# Varying a nanobody's loops against CutA

The target was CutA, a divalent-cation tolerance protein from Leeia, shown here as a sequence that may cover just one domain.

Target sequence: MTNSNQIYMVWTNWPEDYDLTSLAHTLLKEKLVACINCFAPVTSYYEWEGRLESAKEIPVLMKTSMDRYPALQAKIIELHPYELPEILAVSTSDGLPAYCQWVENSVANT

The binder was a 126-residue nanobody, numbered sequentially along its chain rather than by an antibody convention.

Starting design: QVQLVESGGGLVQAGDSLRLSCAASGRSLSDLTVAWFRQAPGKEREFVAAITPIGDRTYYADSVRGRFTISKDNAKNTVNLRMNSLKSEDTAIYYCAAYEPAPAPIRLGPEDFRYWGQGTQVTVSS

This is the structural model for those sequences.
Amino acid sequence: MTNSNQIYMVWTNWPEDYDLTSLAHTLLKEKLVACINCFAPVTSYYEWEGRLESAKEIPVLMKTSMDRYPALQAKIIELHPYELPEILAVSTSDGLPAYCQWVENSVANT
Amino acid sequence: QVQLVESGGGLVQAGDSLRLSCAASGRSLSDLTVAWFRQAPGKEREFVAAITPIGDRTYYADSVRGRFTISKDNAKNTVNLRMNSLKSEDTAIYYCAAYEPAPAPIRLGPEDFRYWGQGTQVTVSS
Repeated sequence: MTNSNQIYMVWTNWPEDYDLTSLAHTLLKEKLVACINCFAPVTSYYEWEGRLESAKEIPVLMKTSMDRYPALQAKIIELHPYELPEILAVSTSDGLPAYCQWVENSVANT
Repeated sequence: QVQLVESGGGLVQAGDSLRLSCAASGRSLSDLTVAWFRQAPGKEREFVAAITPIGDRTYYADSVRGRFTISKDNAKNTVNLRMNSLKSEDTAIYYCAAYEPAPAPIRLGPEDFRYWGQGTQVTVSS
């Protein structure tokens, strides 16, 4: 029985002005993600050294399997321009079975 | 608080190699962006090399690229600078420095670094 928590939604933020098409091609070619969604830019706010800072970023959502997530994380660390990239994974509690199967098939390392 | 202590400086001949080490206490260097800066007499501190908290990416000033190598040893909580093919122009006080990273591009200006070592002298005679 396929468990729905085998599908991960993975979030990162990418700096504006970077080539996300190249990132997407690499991740898809290496079967690290089934798909990748690049959102409209946002303004991110955070504190650094006691000061409020902000940056324009592009939220990026990826769908992959639990088994492929460690390899995906390693590749994002390799490619991300930040000194400390934001990478968060959320396991799904349920999903359309055919879609979940499609995600698993898409990233199956054969 | 983080305390940084440099070691490995000394007097060497042009063409020689040296290895500087930066040991940290109070904090793990795996949590910090770490860099080496240097200051020659009468000059401003200049960036030499940096390494990210994860340790997967390194940065070098053009003047040292290909000759110097920065590395991190998390087990010993140290950051090392291997300096090969030393030149008289490399004579300076070398400082280890660090700051708390953000999810942002690396910062390499001396004003961006919060923690500083006392420095170690490197002198290259011709």

The site on CutA included a helix bearing I77 and E78, the loop from H80 to P85, and a patch containing Y46, W48, E49 and E53. The nanobody's CDR2 met the helix, CDR3 lay across the loop and the patch, and residues from all three CDRs converged on the target's E83.

Every structure and outcome here was computed, and no binding was measured. All mutations were in the nanobody, and each variant was built from and compared with the incumbent, the best design up to that point.

## Around the target's E83

The variant combining T33M and P103I was disfavored by the calculation. T33, in CDR1, had hydrogen-bonded to the target's E83, something methionine's side chain cannot do, while P103, in CDR3, had only grazed the target. No reliable pose emerged, and neither mutation could be singled out.

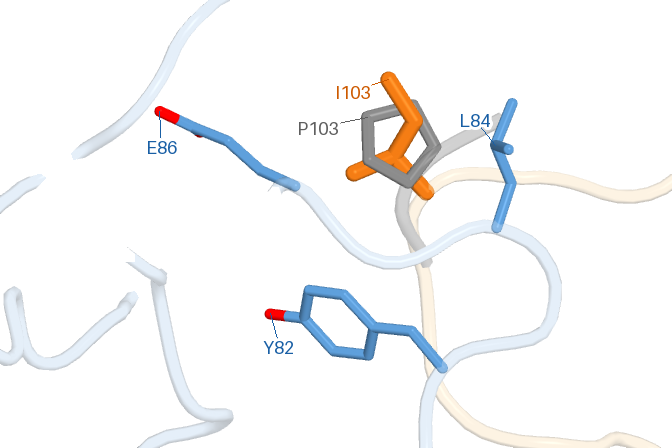
P103I near the target's Y82, L84 and E86, with the old side chain gray, the new one orange and target residues blue. These views use one predicted model apiece and draw its polar contacts as dashes; some don't hold up in repeat predictions, and the text doesn't count them.

The calculation favored Y99R, A102P and I106V together, and this CDR3 variant became the incumbent. R99 kept tyrosine's contact with the target's W48 and replaced its hydrogen bond to E83 with a salt bridge. P102 rested against W48 and E83 and made a backbone hydrogen bond with L84, while V106 settled against E83. Charge pairing and a stiffer loop may both have helped, but the credit belonged to the set.

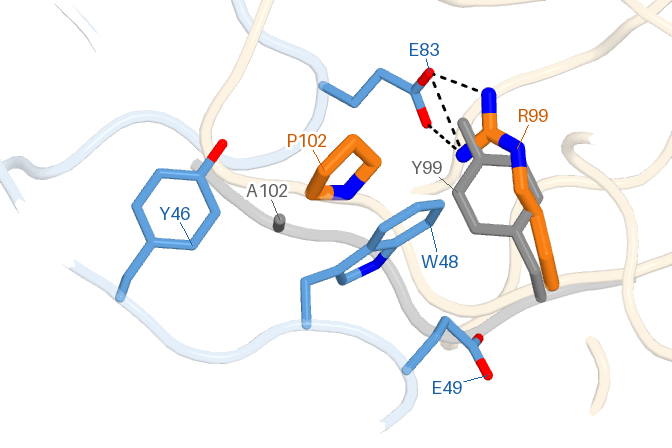
A102P and Y99R with the target's Y46, W48, E49 and E83.

T33K with P105V was strongly disfavored. T33's hydrogen bond to the target's E83 and CDR3 P105's contacts with Y18 and Y82 gave way to an uncertain pose. Lysine would seem to suit a glutamate, but position 33 may have lacked room for a long side chain, as with methionine. Valine could equally have been responsible.

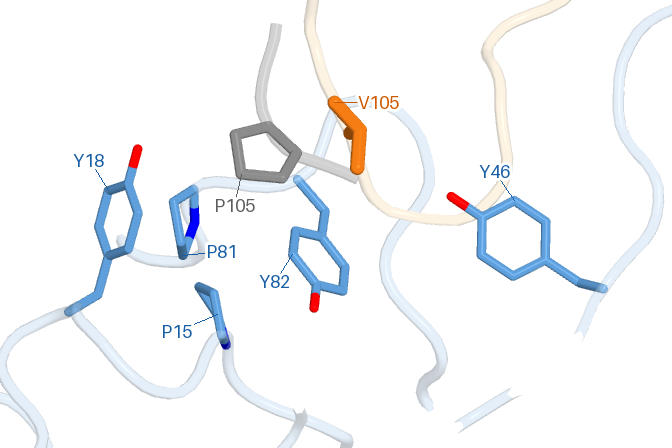
P105V, overlaid on the earlier pose, with the target's Y18, P81 and Y82.

On its own, R99S was heavily disfavored. Arginine had lain against the target's W48 while pairing with E83, and with serine the complex could not be placed reliably. A short, neutral side chain presumably could do neither job.

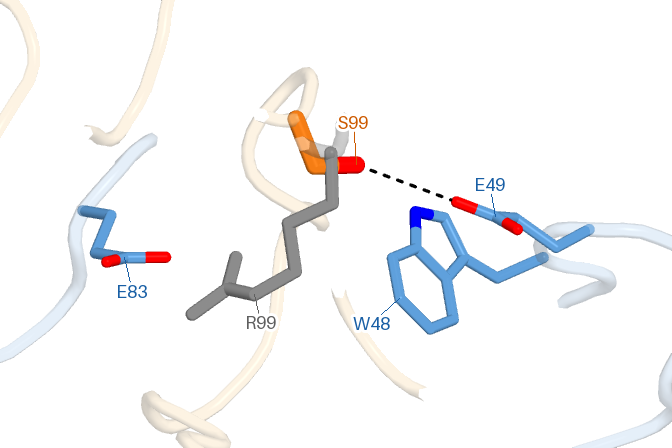
R99S near the target's W48, E49 and E83.

## CDR3 between the target's W48 and L84

The calculation disfavored P101A. Proline had touched both E83 and L84 on the target, whereas alanine reached only E83, and the binder's neighboring E100 lost contact with E49. The ring probably supplied nonpolar surface as well as backbone restraint.

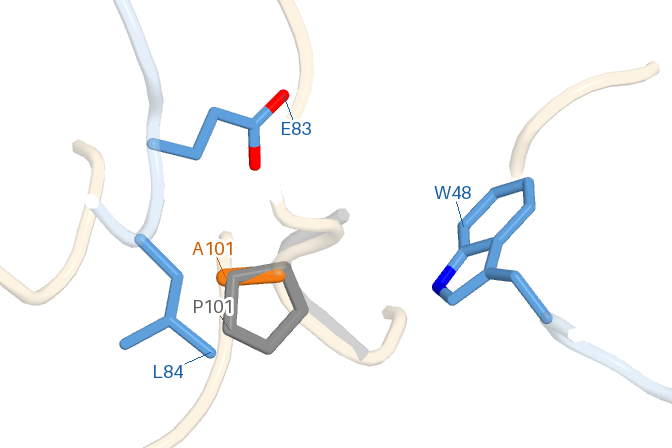
P101A with the target's W48, E83 and L84.

Combining G55A in CDR2 with P102I and A104S in CDR3 left the calculation essentially indifferent, so the incumbent stayed. A55 leaned on the target's I77, and I102 preserved proline's contacts while adding a hydrogen bond from its backbone to E83. Position 104, however, lost its backbone bond with E83, and the binder's I54 slipped away from E83 and P85. Gains and losses may have cancelled.

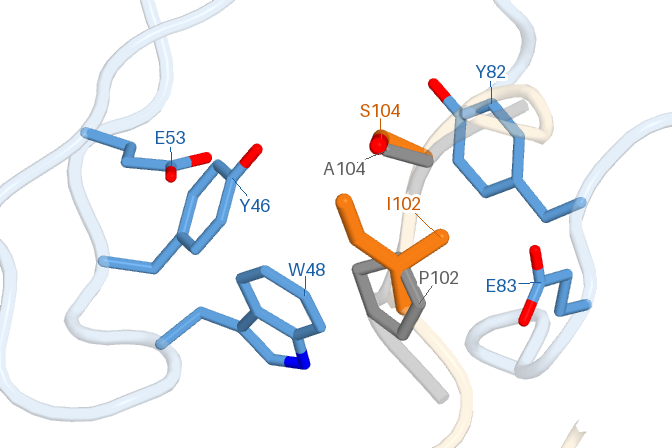
P102I and A104S with the target's Y46, W48, Y82 and E83.

P101G paired with R114Q was sharply disfavored. Glycine removed the ring that met the target's E83 and L84, and glutamine removed the charge behind CDR3's salt bridge to E49. Either a looser loop or the missing charge could explain why no dependable pose was found.

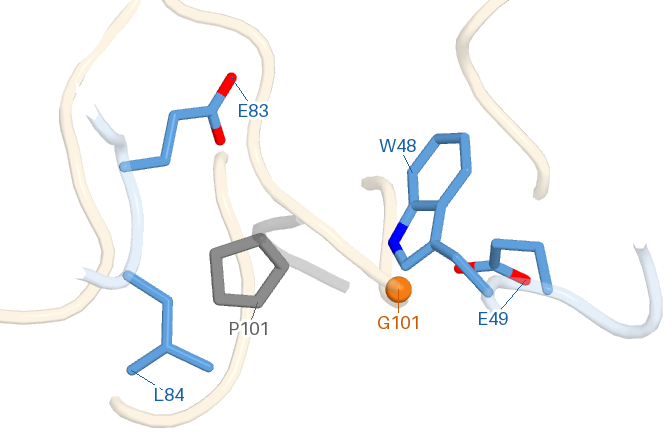
P101G, superimposed on the earlier pose, near the target's W48, E83 and L84.

P102N was disfavored by the calculation. Asparagine stayed against the target's W48 and formed hydrogen bonds to Y46 and, through its backbone, E83. Yet the main-chain bonds from position 102 to L84 and from A104 to E83 disappeared. The new polar contacts apparently did not make up for that lost pairing.

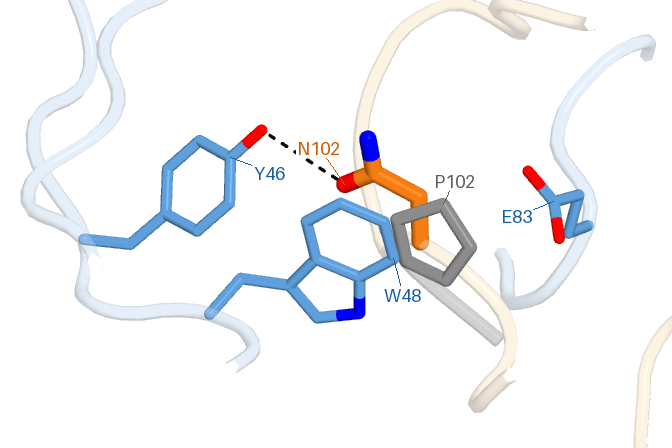
P102N with the target's Y46, W48 and E83.

The calculation came down strongly against P101K with P103L. The prolines had rested on the target, P101 on E83 and L84 and P103 on Y46, and the variant had no trustworthy pose. Larger, more flexible residues may have spoiled the loop's shape, though their effects could not be separated.

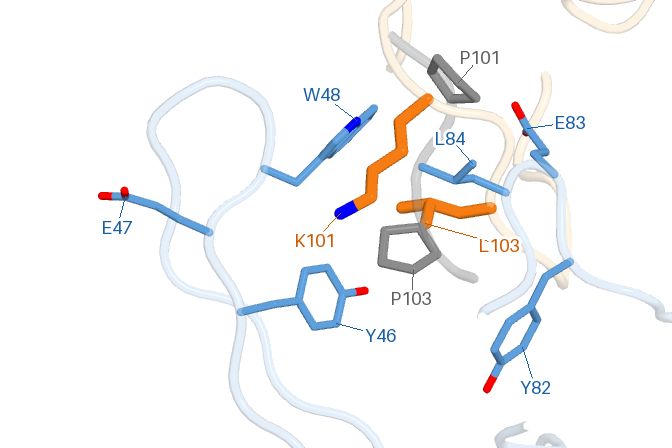
P101K and P103L, overlaid on the earlier pose, with the target's Y46, W48, E83 and L84.

P103E with V106I was also heavily disfavored. P103 had met the target's Y46 and V106 its E83, but the variant could not be positioned with confidence. V106I merely restored the starting residue, which cast some suspicion on the glutamate, a negative charge brought to an already acidic site.

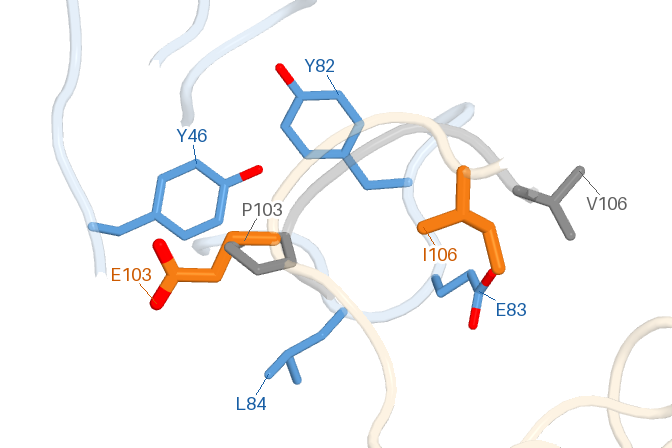
P103E and V106I, superimposed on the earlier pose, with the target's Y46, Y82, E83 and L84.

The single mutation P102F was disfavored. Phenylalanine kept the contact with the target's W48 and the backbone bond with L84, and it reached E53. Elsewhere, the binder's P101 left E83 and R114 lost its salt bridge to E49, suggesting that the bulky ring was accommodated at the expense of other CDR3 contacts.

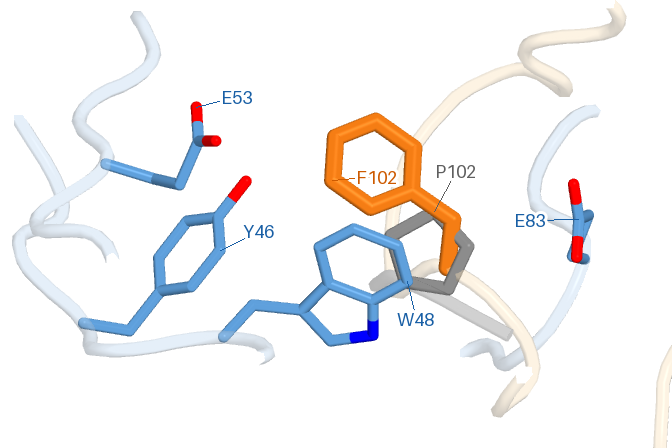
P102F with the target's Y46, W48, E53 and E83.

P101N was strongly disfavored by the calculation. Where proline had nestled against the target's E83 and L84, asparagine left no convincing pose. Together with the milder penalty for alanine, this suggested that position 101 suited a compact, nonpolar residue, ideally one that stiffened the loop.

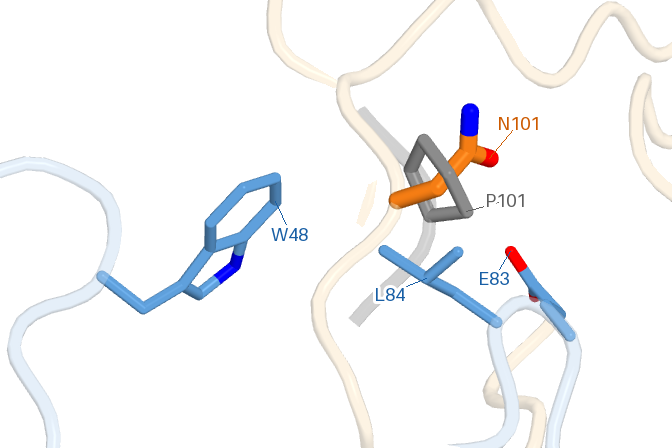
P101N near the target's W48, E83 and L84.

## The target's Y82 and its neighbors

S28T, P102I and A104S were disfavored as a group. Position 28, in CDR1, made no lasting target contact with either residue. I102 again retained proline's contacts, and S104 again lost the backbone bond with the target's E83, while the binder's I54 left E83 and E100 left E49. This variant differed from the earlier neutral one only in having S28T and lacking G55A, so either difference could have mattered.

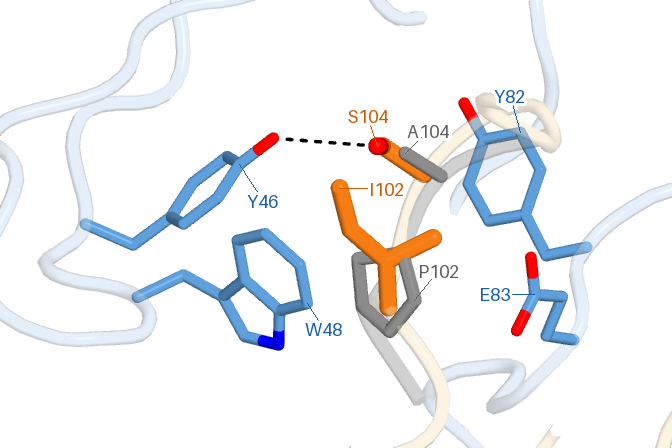
P102I and A104S beside the target's Y46, W48, Y82 and E83.

A104S with P105L was favored by the calculation and became the incumbent. With P102 in place, S104 kept the backbone bond with the target's E83. L105 held proline's contacts with Y18 and Y82 and extended to P81. Leucine plausibly filled this ring-lined patch better, although neither mutation was tested alone.

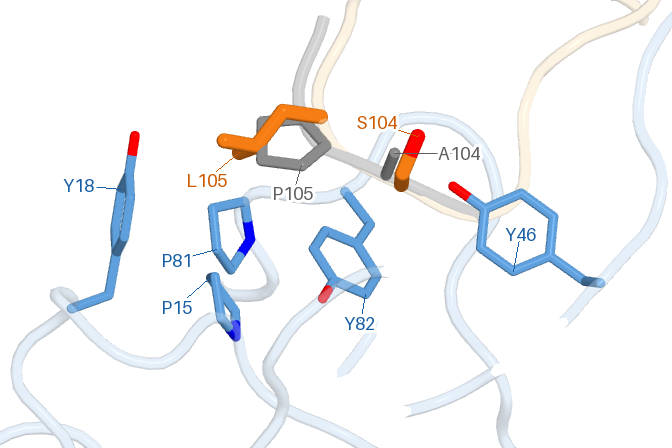
P105L and A104S with the target's Y18, Y46, P81 and Y82.

## CDR2 and the target's helix

The calculation strongly disfavored R57V. Arginine had hydrogen-bonded to the target's backbone at I77, H80 and Y82, where the helix runs into the loop. Valine has neither the reach nor the side-chain donors for this, which probably explained the lack of a credible pose.

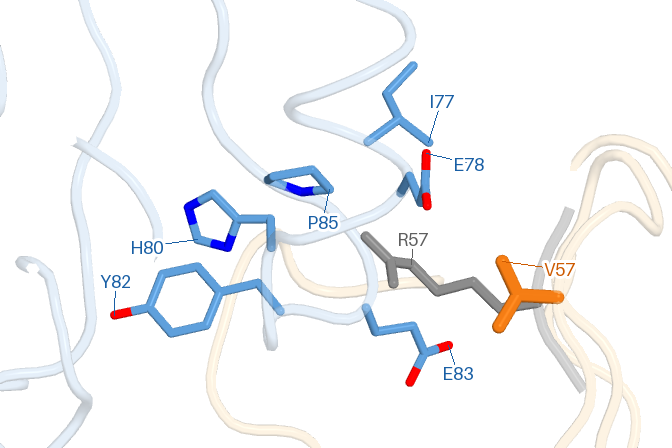
R57V, overlaid on the earlier pose, with the target's I77, E78, H80 and Y82.

R57K with P103L was heavily disfavored. Lysine still bonded to the target's backbone at I77 and H80 but missed Y82, and L103 kept Y46 but lost W48. CDR3 also gave up its backbone bonds from P102 to L84 and from S104 to E83. Lysine may have been a poor substitute for arginine's broad guanidinium group, but the change in CDR3 could also account for the result.

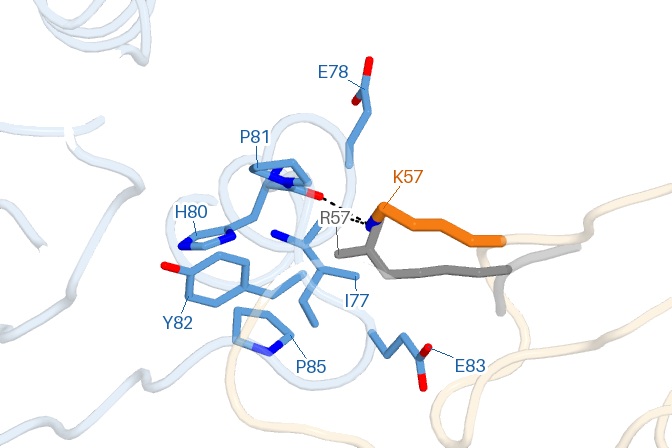
R57K with the target's I77, E78, H80 and Y82.

G55A alone was favored by the calculation and was carried forward. Glycine had made no lasting contact, whereas alanine lightly brushed the target's I77, and the binder's R57 lost its bond to that residue's backbone. These contacts did not clearly explain the gain, though alanine may have steadied the CDR2 turn.

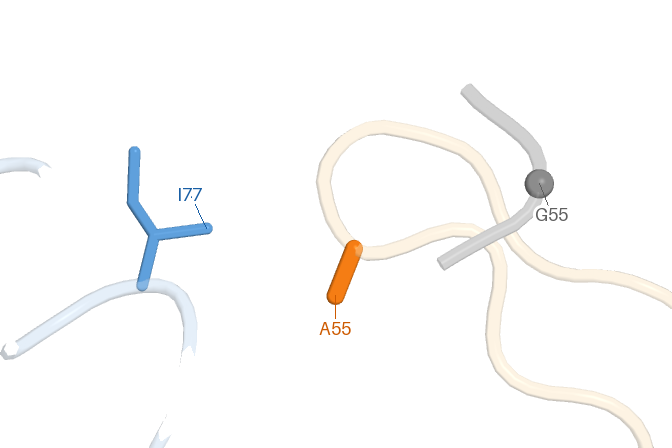
G55A beside the target's I77, with the preceding design overlaid on the variant's pose.

## The interface as a whole

The best design overall carried G55A, Y99R, A102P, A104S, P105L and I106V. The calculation favored it by a wide margin over the start, and its interface was predicted with confidence.

Final design: QVQLVESGGGLVQAGDSLRLSCAASGRSLSDLTVAWFRQAPGKEREFVAAITPIADRTYYADSVRGRFTISKDNAKNTVNLRMNSLKSEDTAIYYCAAREPPPSLVRLGPEDFRYWGQGTQVTVSS

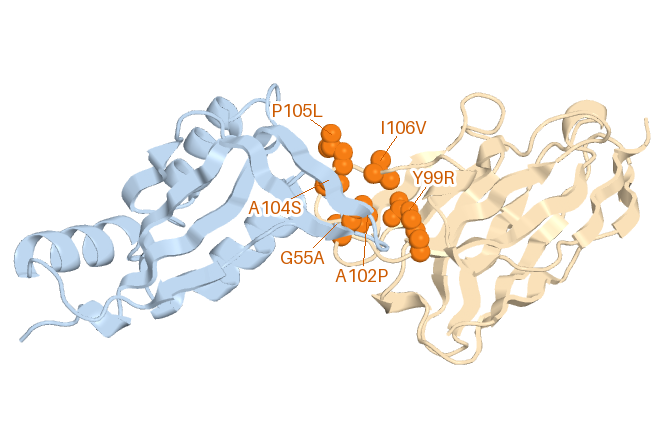
The whole final complex, with the target pale blue, the binder pale orange and side chains that differ from the start shown as orange spheres.

The predictions favored a binder that surrounded the target's E83, with a small hydrogen-bonding residue at position 33 and an arginine at 99 that also met W48. They favored a second arginine at 57, bonding to the target's backbone at E78 and H80, with I54 and A55 beside I77. The binder's R107 and R114 paired with the target's E53 and E49, though neither was tested in isolation.

In CDR3, the predictions favored prolines at 101 to 103, lying against the target's Y46, W48, E83 and L84, with main-chain bonds from 102 to L84 and from 104 to E83. Leucine at 105 suited Y18, P81 and Y82, and valine at 106 sat against E83. The changes to avoid, on these predictions, were shortening R57 or R99, replacing P101, and putting a polar or aromatic residue at 102. Long side chains at 33 and replacements for P103 also fared poorly, but were seen only alongside other mutations.